Nanobody variants against an Anaerococcus DUF1871 protein

The target is a DUF1871 family protein from Anaerococcus, with this sequence: MKIDNIIKEWDPYSLFPFAPKDEYNAEINQIKSFIKKEKDIDNLAKYLESIFDVDFIYDENKKNFLEIAKELV

The site consists mostly of two loop segments with aromatic side chains. The binder is a 122-residue nanobody, which starts as: QLQLVESGGGLVQAGGSLRLSCTASGFLGYMGWFRQGPGKEREFVASILVISGITYYADSVKGRFTISRDNAKNTLYLQMNSLKSEDTAVYYCATKVILPLPGGRTTTEDYWGKGTRVTVSS

Backbone model:
């Protein structure tokens, strides 16, 4: 649940409250799987950049992938 | 200042239908409907992303409510069918506006209407 809460609070696509709470479940599952194999914060930040489409991150302050990676580990 | 004006609320018997409308001005990113029942927190009902047309629905309304918009009239609609007593609420139109920043960057801001009352009698 920690990973779920961090991603939902971050809300990179600014979906909330305009979408159901489970809209990030696919990304959350990908992140959970990645973290089982890899703990390096820099590698996790790069992975986050690969699975989230920056073109749809409409809030510039939410392009903080390294900060999010630090919270997830 | 962006203004959102809802209409179409009223009293309807269970099983009936209502169509809510919301008129807005300006450019809009996400548009949606929310509702607040007596003694409850406001909850998400349905939304549409203007650019792509992708829609979202709360599980409690899927198959009964349909969100749509008329681009020519800048109007958002909520068609509510098979109404139940638990649908009784004040319904709010809302939008998340995508605003430009210097350097081609963006941010978002949320705006809310005043609401329209829907009462479903049994």
């Amino acid at each position: 649940m920690k990973i779920d809460n961090i991603i939902k609070e971050w809300d990179p696509y600014s979906l909330f409250p305009f979408a159901p709470k489970d809209e990030y479940n696919a990304e959350i599952n990908q992140i959970k799987s990645f973290i089982k194999k890899e703990k390096d914060i820099d590698n996790l930040a790069k992975y986050l950049e690969s699975i989230f489409d920056v073109d749809f991150i409409y809030d510039e302050n939410k392009k903080n992938f390294l900060e999010i990676a630090k919270e997830l580990v | 200042q962006l203004q959102l004006v809802e209409s179409g609320g009223g009293l309807v018997q269970a099983g009936g239908s209502l169509r809510l409308s919301c008129t807005a001005s300006g450019f809009l990113g996400y548009m949606g409907w929310f509702r607040q029942g007596p003694g409850k927190e406001r909850e998400f009902v349905a939304s549409i992303l203007v650019i792509s047309g992708i829609t979202y629905y709360a599980d409690s309304v899927k198959g009964r409510f349909t969100i749509s918009r008329d681009n020519a009239k800048n109007t958002l609609y909520l068609q509510m069918n098979s109404l139940k007593s638990e649908d009784t609420a004040v319904y709010y139109c809302a939008t998340k506006v995508i605003l430009p920043l210097p350097g081609g960057r963006t941010t978002t801001e949320d705006y809310w209407g005043k609401g329209t009352r829907v009462t479903v009698s049994s």

One target segment runs from Tyr13 to Pro20, with Glu23 on a nearby helix; the other comprises Tyr58, Asp59 and the helical Glu60. Numbering is sequential along each chain and follows no antibody scheme. All structures and effects on binding here are computed, not measured. Each variant edits the best binder so far, called the parent.

1. Asparagine goes in place of Ser47, which touches target Phe18 and hydrogen-bonds to its backbone. In this variant, the binder's predicted hold on the target is far weaker. No reliable pose emerges, perhaps because the longer amide cannot fit where the small hydroxyl makes its bond.

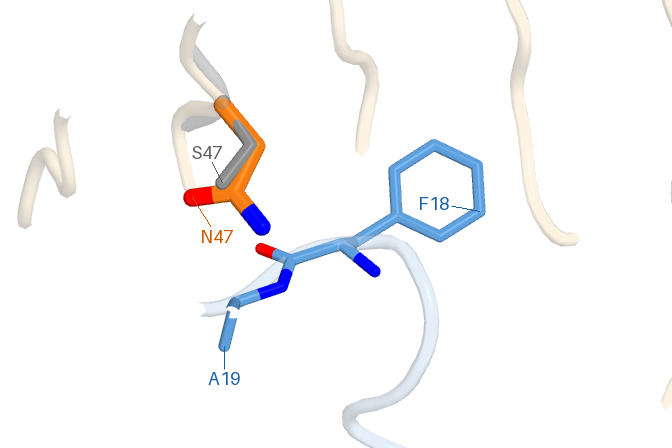
Asparagine (orange) in place of Ser47 (gray), laid onto the parent's pose, with target Phe18 and Ala19 (blue). Throughout, dashed lines are the polar contacts of just the one model drawn; the text goes by what most predictions agree on, which may be fewer bonds.

2. Phenylalanine goes in place of Ile98, which rests against target Tyr58. With this edit, predicted binding improves, and the variant becomes the parent. Phe98 also meets Tyr58, plausibly offering it a broader surface. Binder Tyr30 gains contact with target Ser14, although binder Thr106 and Thr107 lose their backbone pairing with the target.

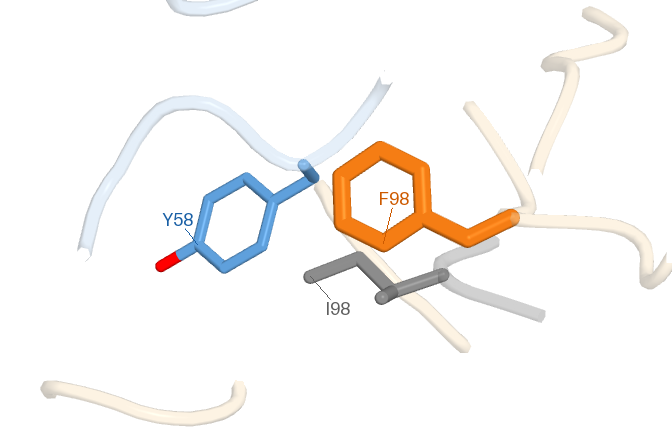
Phenylalanine in place of Ile98, with target Tyr58.

3. This variant puts phenylalanine in place of Tyr30, isoleucine in place of Phe98 and glycine in place of Arg105. On the target, Tyr30 bonds to the Tyr13 backbone and touches Ser14, Leu15 and Phe18, while Phe98 meets Tyr58 and Arg105 meets Asn61. The expectation is that the set weakens binding. Phe30 keeps only target Leu15 and Phe18, Ile98 stays on Tyr58, and Gly105 grazes Glu60. The backbone pairing returns, and no single edit can be blamed for the decline.

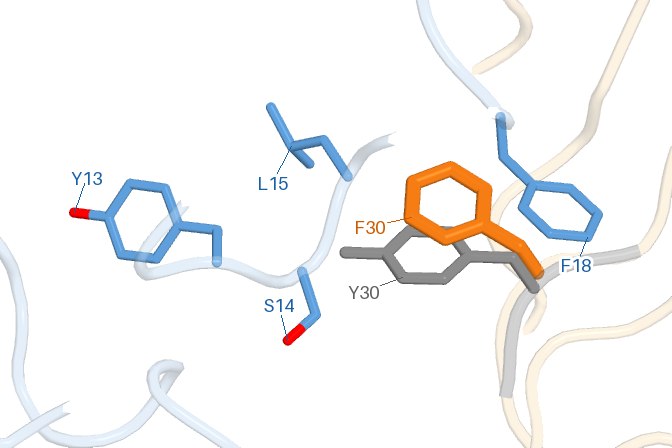
Phenylalanine in place of Tyr30, with target Tyr13, Ser14, Leu15 and Phe18.

4. Consider glutamate in place of Leu49, asparagine in place of Lys96 and valine in place of Phe98. Leu49 and Phe98 touch target Tyr58; Lys96 lies against target Ser14 and Phe18 and bonds to the Phe16 backbone. The set is predicted to hurt binding badly. The binder cannot be placed with confidence, and either the added charge or the shortened side chains could be responsible.

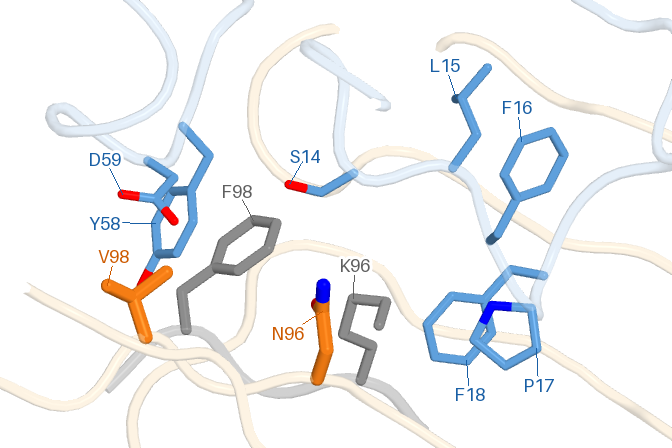
Asparagine in place of Lys96 and valine in place of Phe98, with target Ser14 to Phe18, Tyr58 and Asp59.

5. Tyrosine goes in place of Ala94, whose methyl group touches target Phe18. In computed binding, the variant falls far short of the parent. It has no dependable pose; a large ring here probably fills the space that Phe18 needs.

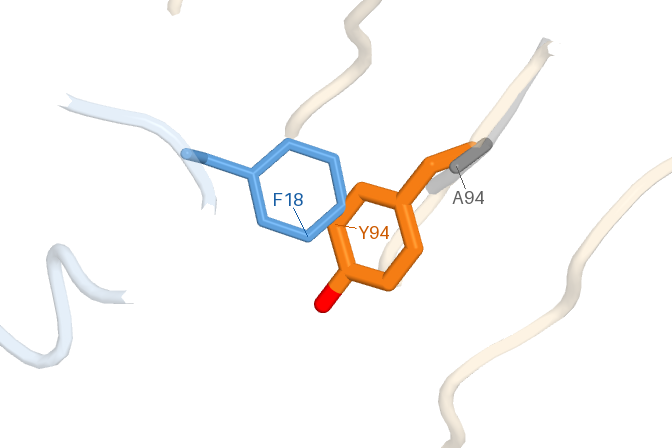
Tyrosine in place of Ala94, laid onto the parent's pose, with target Phe18.

6. Tyrosine in place of Phe98 adds a hydroxyl to the ring that meets target Tyr58. The modelled hold on the target is far weaker. The binding geometry is uncertain, but one possible cost is burying a polar group without a partner.

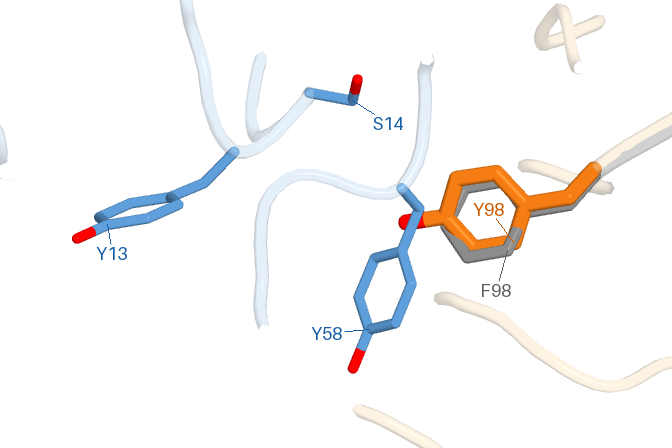
Tyrosine in place of Phe98, with target Tyr13, Ser14 and Tyr58.

7. Histidine goes in place of Lys96, which reaches along target Ser14 and Phe18 to the Phe16 backbone. Here predicted binding suffers greatly, and no convincing complex forms. A short, rigid ring probably cannot mimic lysine, whose flexible chain carries an amine out to a backbone carbonyl.

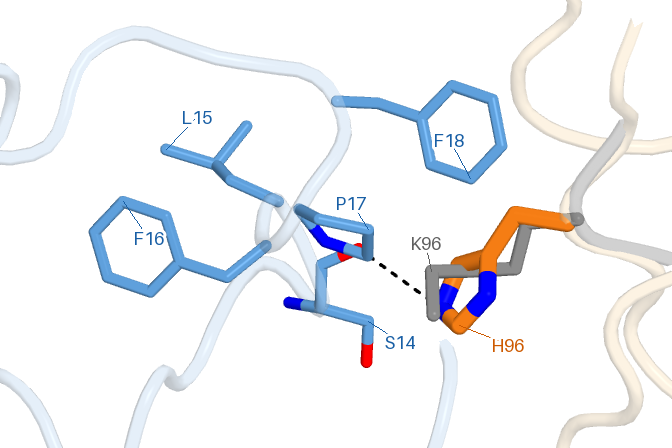
Histidine in place of Lys96, with target Ser14 to Phe18.

8. Let's talk about histidine in place of Tyr30, the residue that bonds to the target's Tyr13 backbone and touches Ser14, Leu15 and Phe18. It is predicted to hurt binding. His30 bonds to the Ser14 backbone instead and packs only against Phe18. Despite new contacts elsewhere, the smaller, more polar ring seems a poorer cover for this hydrophobic patch.

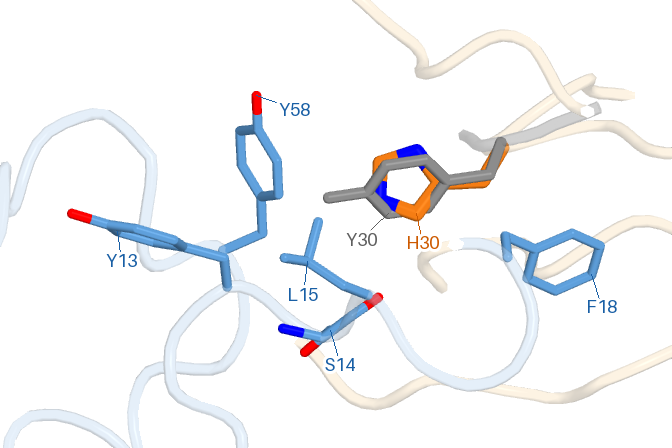
Histidine in place of Tyr30, with target Tyr13, Ser14, Leu15 and Phe18.

9. Histidine goes in place of Ser47, tyrosine in place of Phe98 and serine in place of Thr108. Ser47 holds target Phe18, Phe98 meets target Tyr58, and Thr108 has no consistent partner. The set greatly underperforms the parent in predicted binding and yields no trustworthy pose. Tyr98 alone does similar damage, so we learn little about the other two edits.

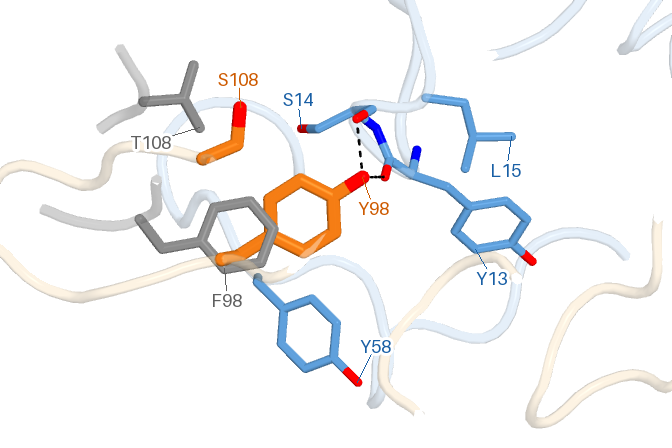
Tyrosine in place of Phe98 and serine in place of Thr108, with target Tyr13 to Leu15 and Tyr58.

10. Leucine goes in place of Gly29, phenylalanine in place of Tyr30 and glycine in place of Arg105. Gly29 makes no lasting contact, Tyr30 engages target Tyr13 to Leu15 and Phe18, and Arg105 touches target Asn61. The predicted hold is stronger, and all three edits carry forward. Leu29 reaches target Tyr58, Phe30 keeps Leu15 and Phe18, and Gly105 has no regular partner. Binder Leu101 and Thr106 gain contacts with target Glu60, and Thr107 bonds to target Asp59. Extra hydrophobic packing around Tyr58 may contribute, though this comparison cannot separate the edits.

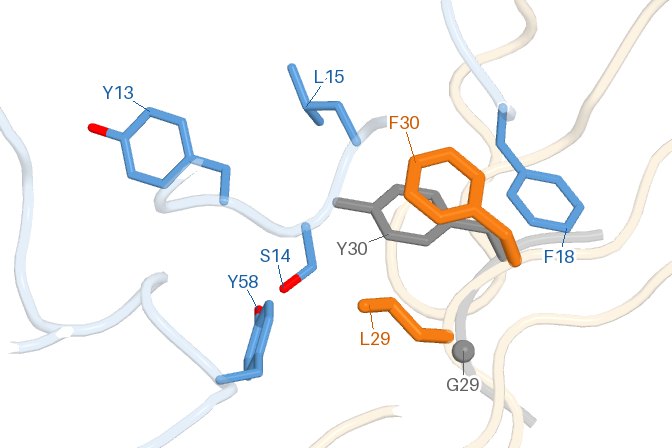
Leucine in place of Gly29 and phenylalanine in place of Tyr30, with target Tyr13 to Leu15, Phe18 and Tyr58.

11. Phenylalanine goes in place of Lys96, which still touches target Ser14 and Phe18 and bonds to the Phe16 backbone. With this edit, computed binding suffers severely. The pose is unresolved, likely because the ring adds width and cannot donate the hydrogen bond.

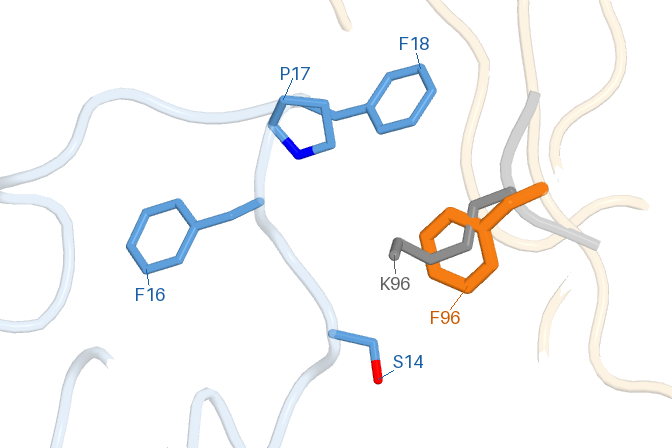
Phenylalanine in place of Lys96, with target Ser14, Phe16, Pro17 and Phe18.

12. Isoleucine goes in place of Phe98, restoring the starting residue beside target Tyr58. The expectation is that this strengthens binding, and the variant becomes the parent. Ile98 keeps the contact, binder Thr107 pairs with the Tyr58 backbone, and binder Thr108 touches target Ser14 and Tyr58. The reversal of variant 2 suggests that context matters: with Leu29 also against Tyr58, a smaller residue may let the loop settle. This sequence differs from variant 3 only by Leu29, which isolates that leucine as a predicted benefit.

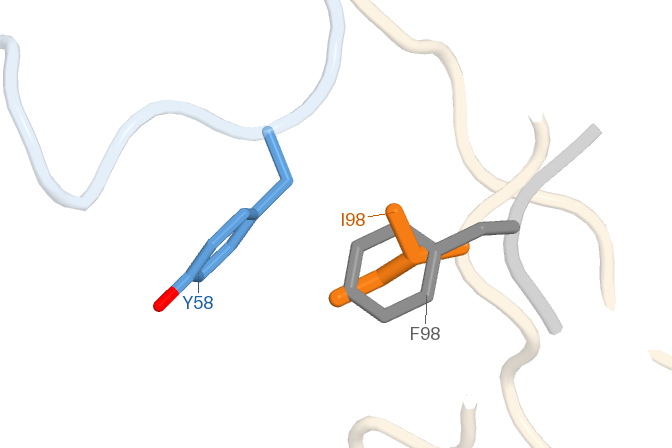
Isoleucine in place of Phe98, with target Tyr58.

13. Take leucine in place of Tyr56, whose ring spans target Ala19, Pro20 and Glu23. The edit hurts modelled binding. Leu56 retains only Ala19, presumably lacking the reach and flat face to cover all three.

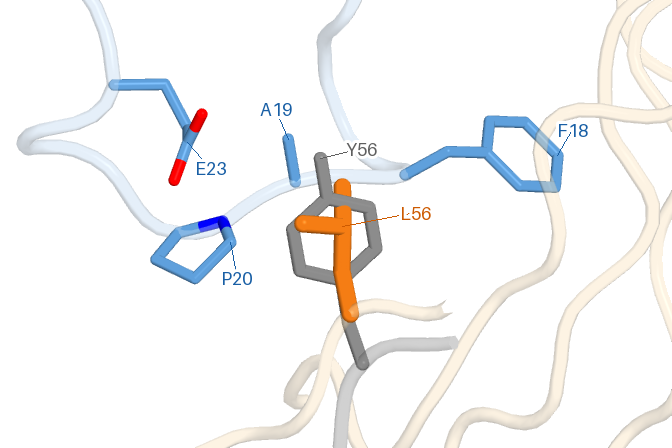
Leucine in place of Tyr56, with target Phe18, Ala19, Pro20 and Glu23.

14. Leucine goes in place of Phe30, which lies against target Leu15 and Phe18. The variant roughly matches the parent in predicted binding and is not carried forward. Leu30 keeps both contacts, suggesting that hydrophobic bulk matters more here than aromaticity.

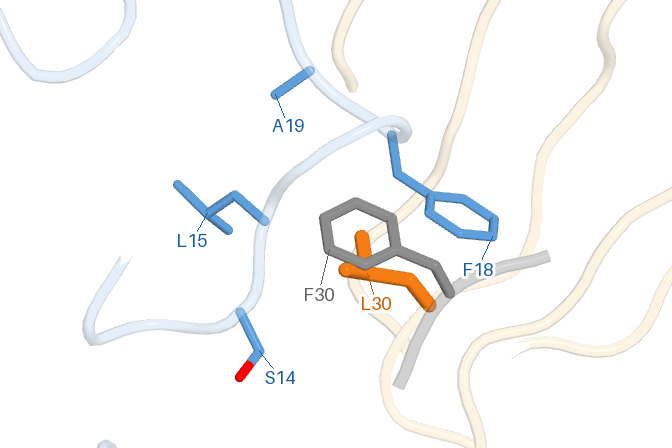
Leucine in place of Phe30, with target Ser14, Leu15, Phe18 and Ala19.

15. Asparagine goes in place of Gly32, serine in place of Lys96 and arginine in place of Thr107. On the target, Gly32 brushes Phe18, Lys96 engages Ser14, Phe16 and Phe18, and Thr107 bonds to Tyr58 and Asp59. Predicted binding falls far below the parent's, with no credible pose. Losing the lysine may be enough to explain this, but the two larger residues could also crowd the interface.

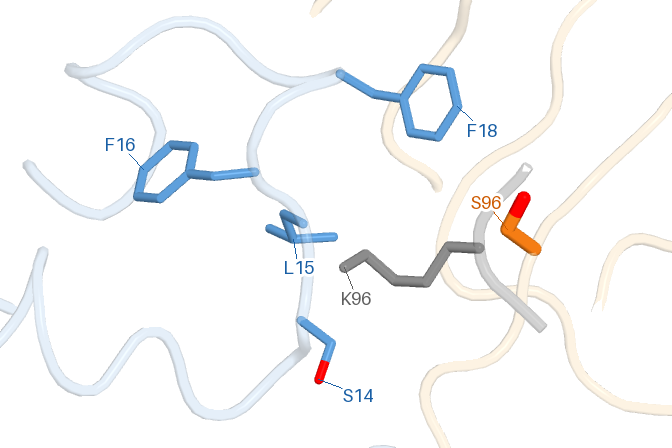
Serine in place of Lys96, with target Ser14, Leu15, Phe16 and Phe18.

16. Serine goes in place of Thr107, which pairs with the target's Tyr58 backbone and bonds to its Asp59. The predicted hold is essentially unchanged, so the parent stays. Ser107 keeps the backbone pairing, while binder Thr108 takes over bonding to Asp59, which may compensate.

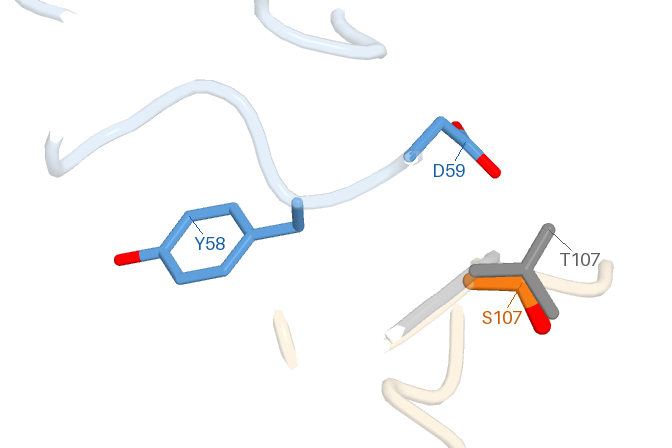
Serine in place of Thr107, with target Tyr58 and Asp59.

17. Valine goes in place of Tyr56, the partner of target Ala19, Pro20 and Glu23. Here modelled binding suffers heavily. Val56 touches only Pro20. Valine is shorter than leucine and fares worse, consistent with a need for reach.

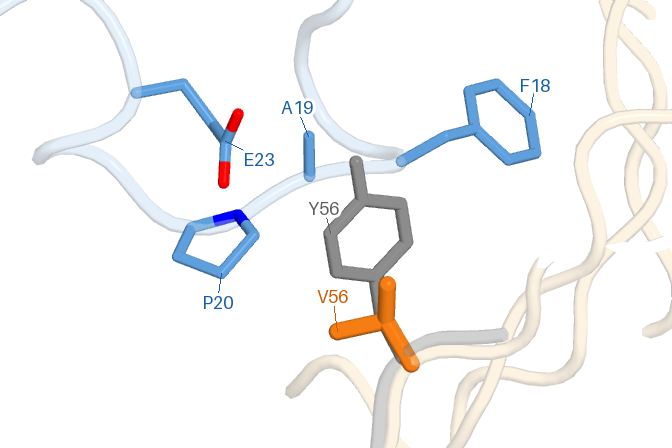
Valine in place of Tyr56, with target Phe18, Ala19, Pro20 and Glu23.

18. Let's turn to tryptophan in place of Ile98, which sits against target Tyr58. It is expected to hurt binding greatly. Trp98 still meets Tyr58, but binder Leu101 leaves target Glu60, Thr107 loses its backbone pairing, and Thr108 leaves target Ser14. The bulky indole probably displaces the surrounding loop.

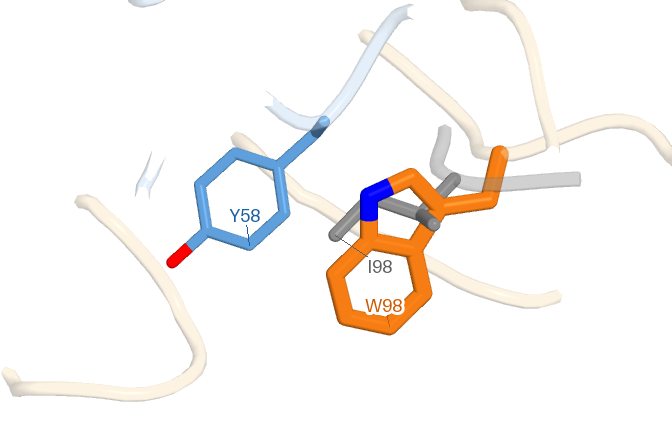
Tryptophan in place of Ile98, with target Tyr58.

19. Valine goes in place of Leu101, aspartate in place of Thr106 and serine in place of Asp110. Leu101 touches target Glu60, Thr106 bonds to the backbones of target Tyr58 and Glu60, and Asp110 skims target Phe16 to Phe18. The set greatly underperforms the parent in computed binding. Val101 loses steady contact, Asp106 keeps only the Glu60 bond, Ser110 just grazes Phe18, and binder Thr107 loses its backbone pairing. Lost packing and a new negative charge beside acidic target residues are both plausible causes.

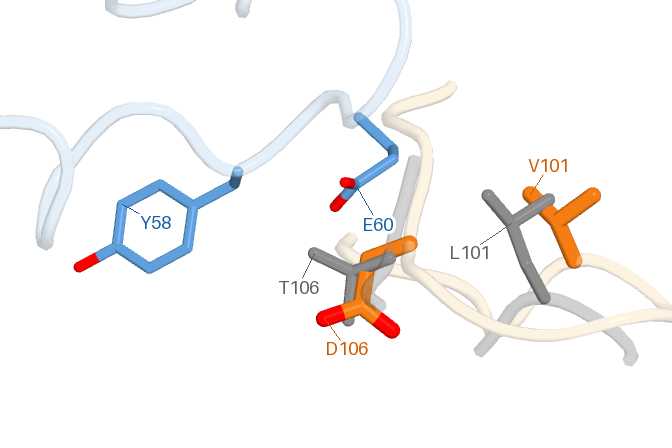
Aspartate in place of Thr106 and valine in place of Leu101, with target Tyr58 and Glu60.

The best design overall is variant 12: QLQLVESGGGLVQAGGSLRLSCTASGFLLFMGWFRQGPGKEREFVASILVISGITYYADSVKGRFTISRDNAKNTLYLQMNSLKSEDTAVYYCATKVILPLPGGGTTTEDYWGKGTRVTVSS

It differs from the start by leucine in place of Gly29, phenylalanine in place of Tyr30 and glycine in place of Arg105, and its predicted binding is far better, with a confidently modelled interface.

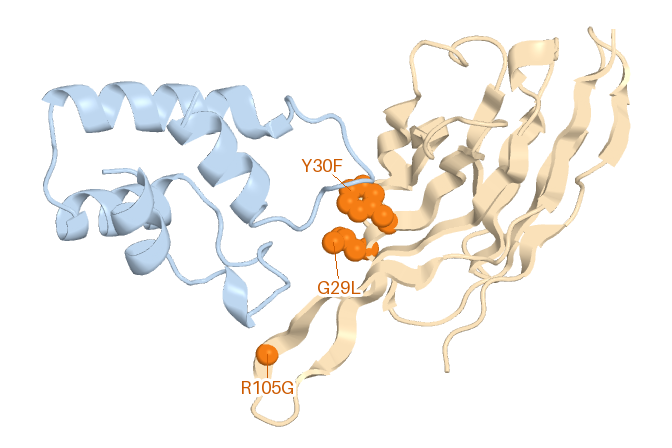
The final complex, with the target pale blue, the binder pale orange and side chains that differ from the start as orange spheres.

Around target Phe18, the predictions favor a snug, largely hydrophobic pocket. On the binder, that means small residues at Ser47 and Ala94, with Ser47 and Lys96 hydrogen-bonding to the target backbone. Position 30 suits phenylalanine or leucine, and position 56 suits a tyrosine that spans target Ala19, Pro20 and Glu23. Binder Phe34, Phe44 and Trp112 also pack around target Pro17 and Phe18, though no variant tests them.

Around target Tyr58, the predictions favor binder Leu29 together with Ile98, while Leu101 and Thr106 to Thr108 lie along target Tyr58 to Glu60; serine also serves at 107. They argue against enlarging binder residues 47 or 94, replacing Lys96, shortening Tyr56, and placing histidine at 30 or tyrosine or tryptophan at 98. More tentatively, they discourage adding negative charge near target Asp59 and Glu60.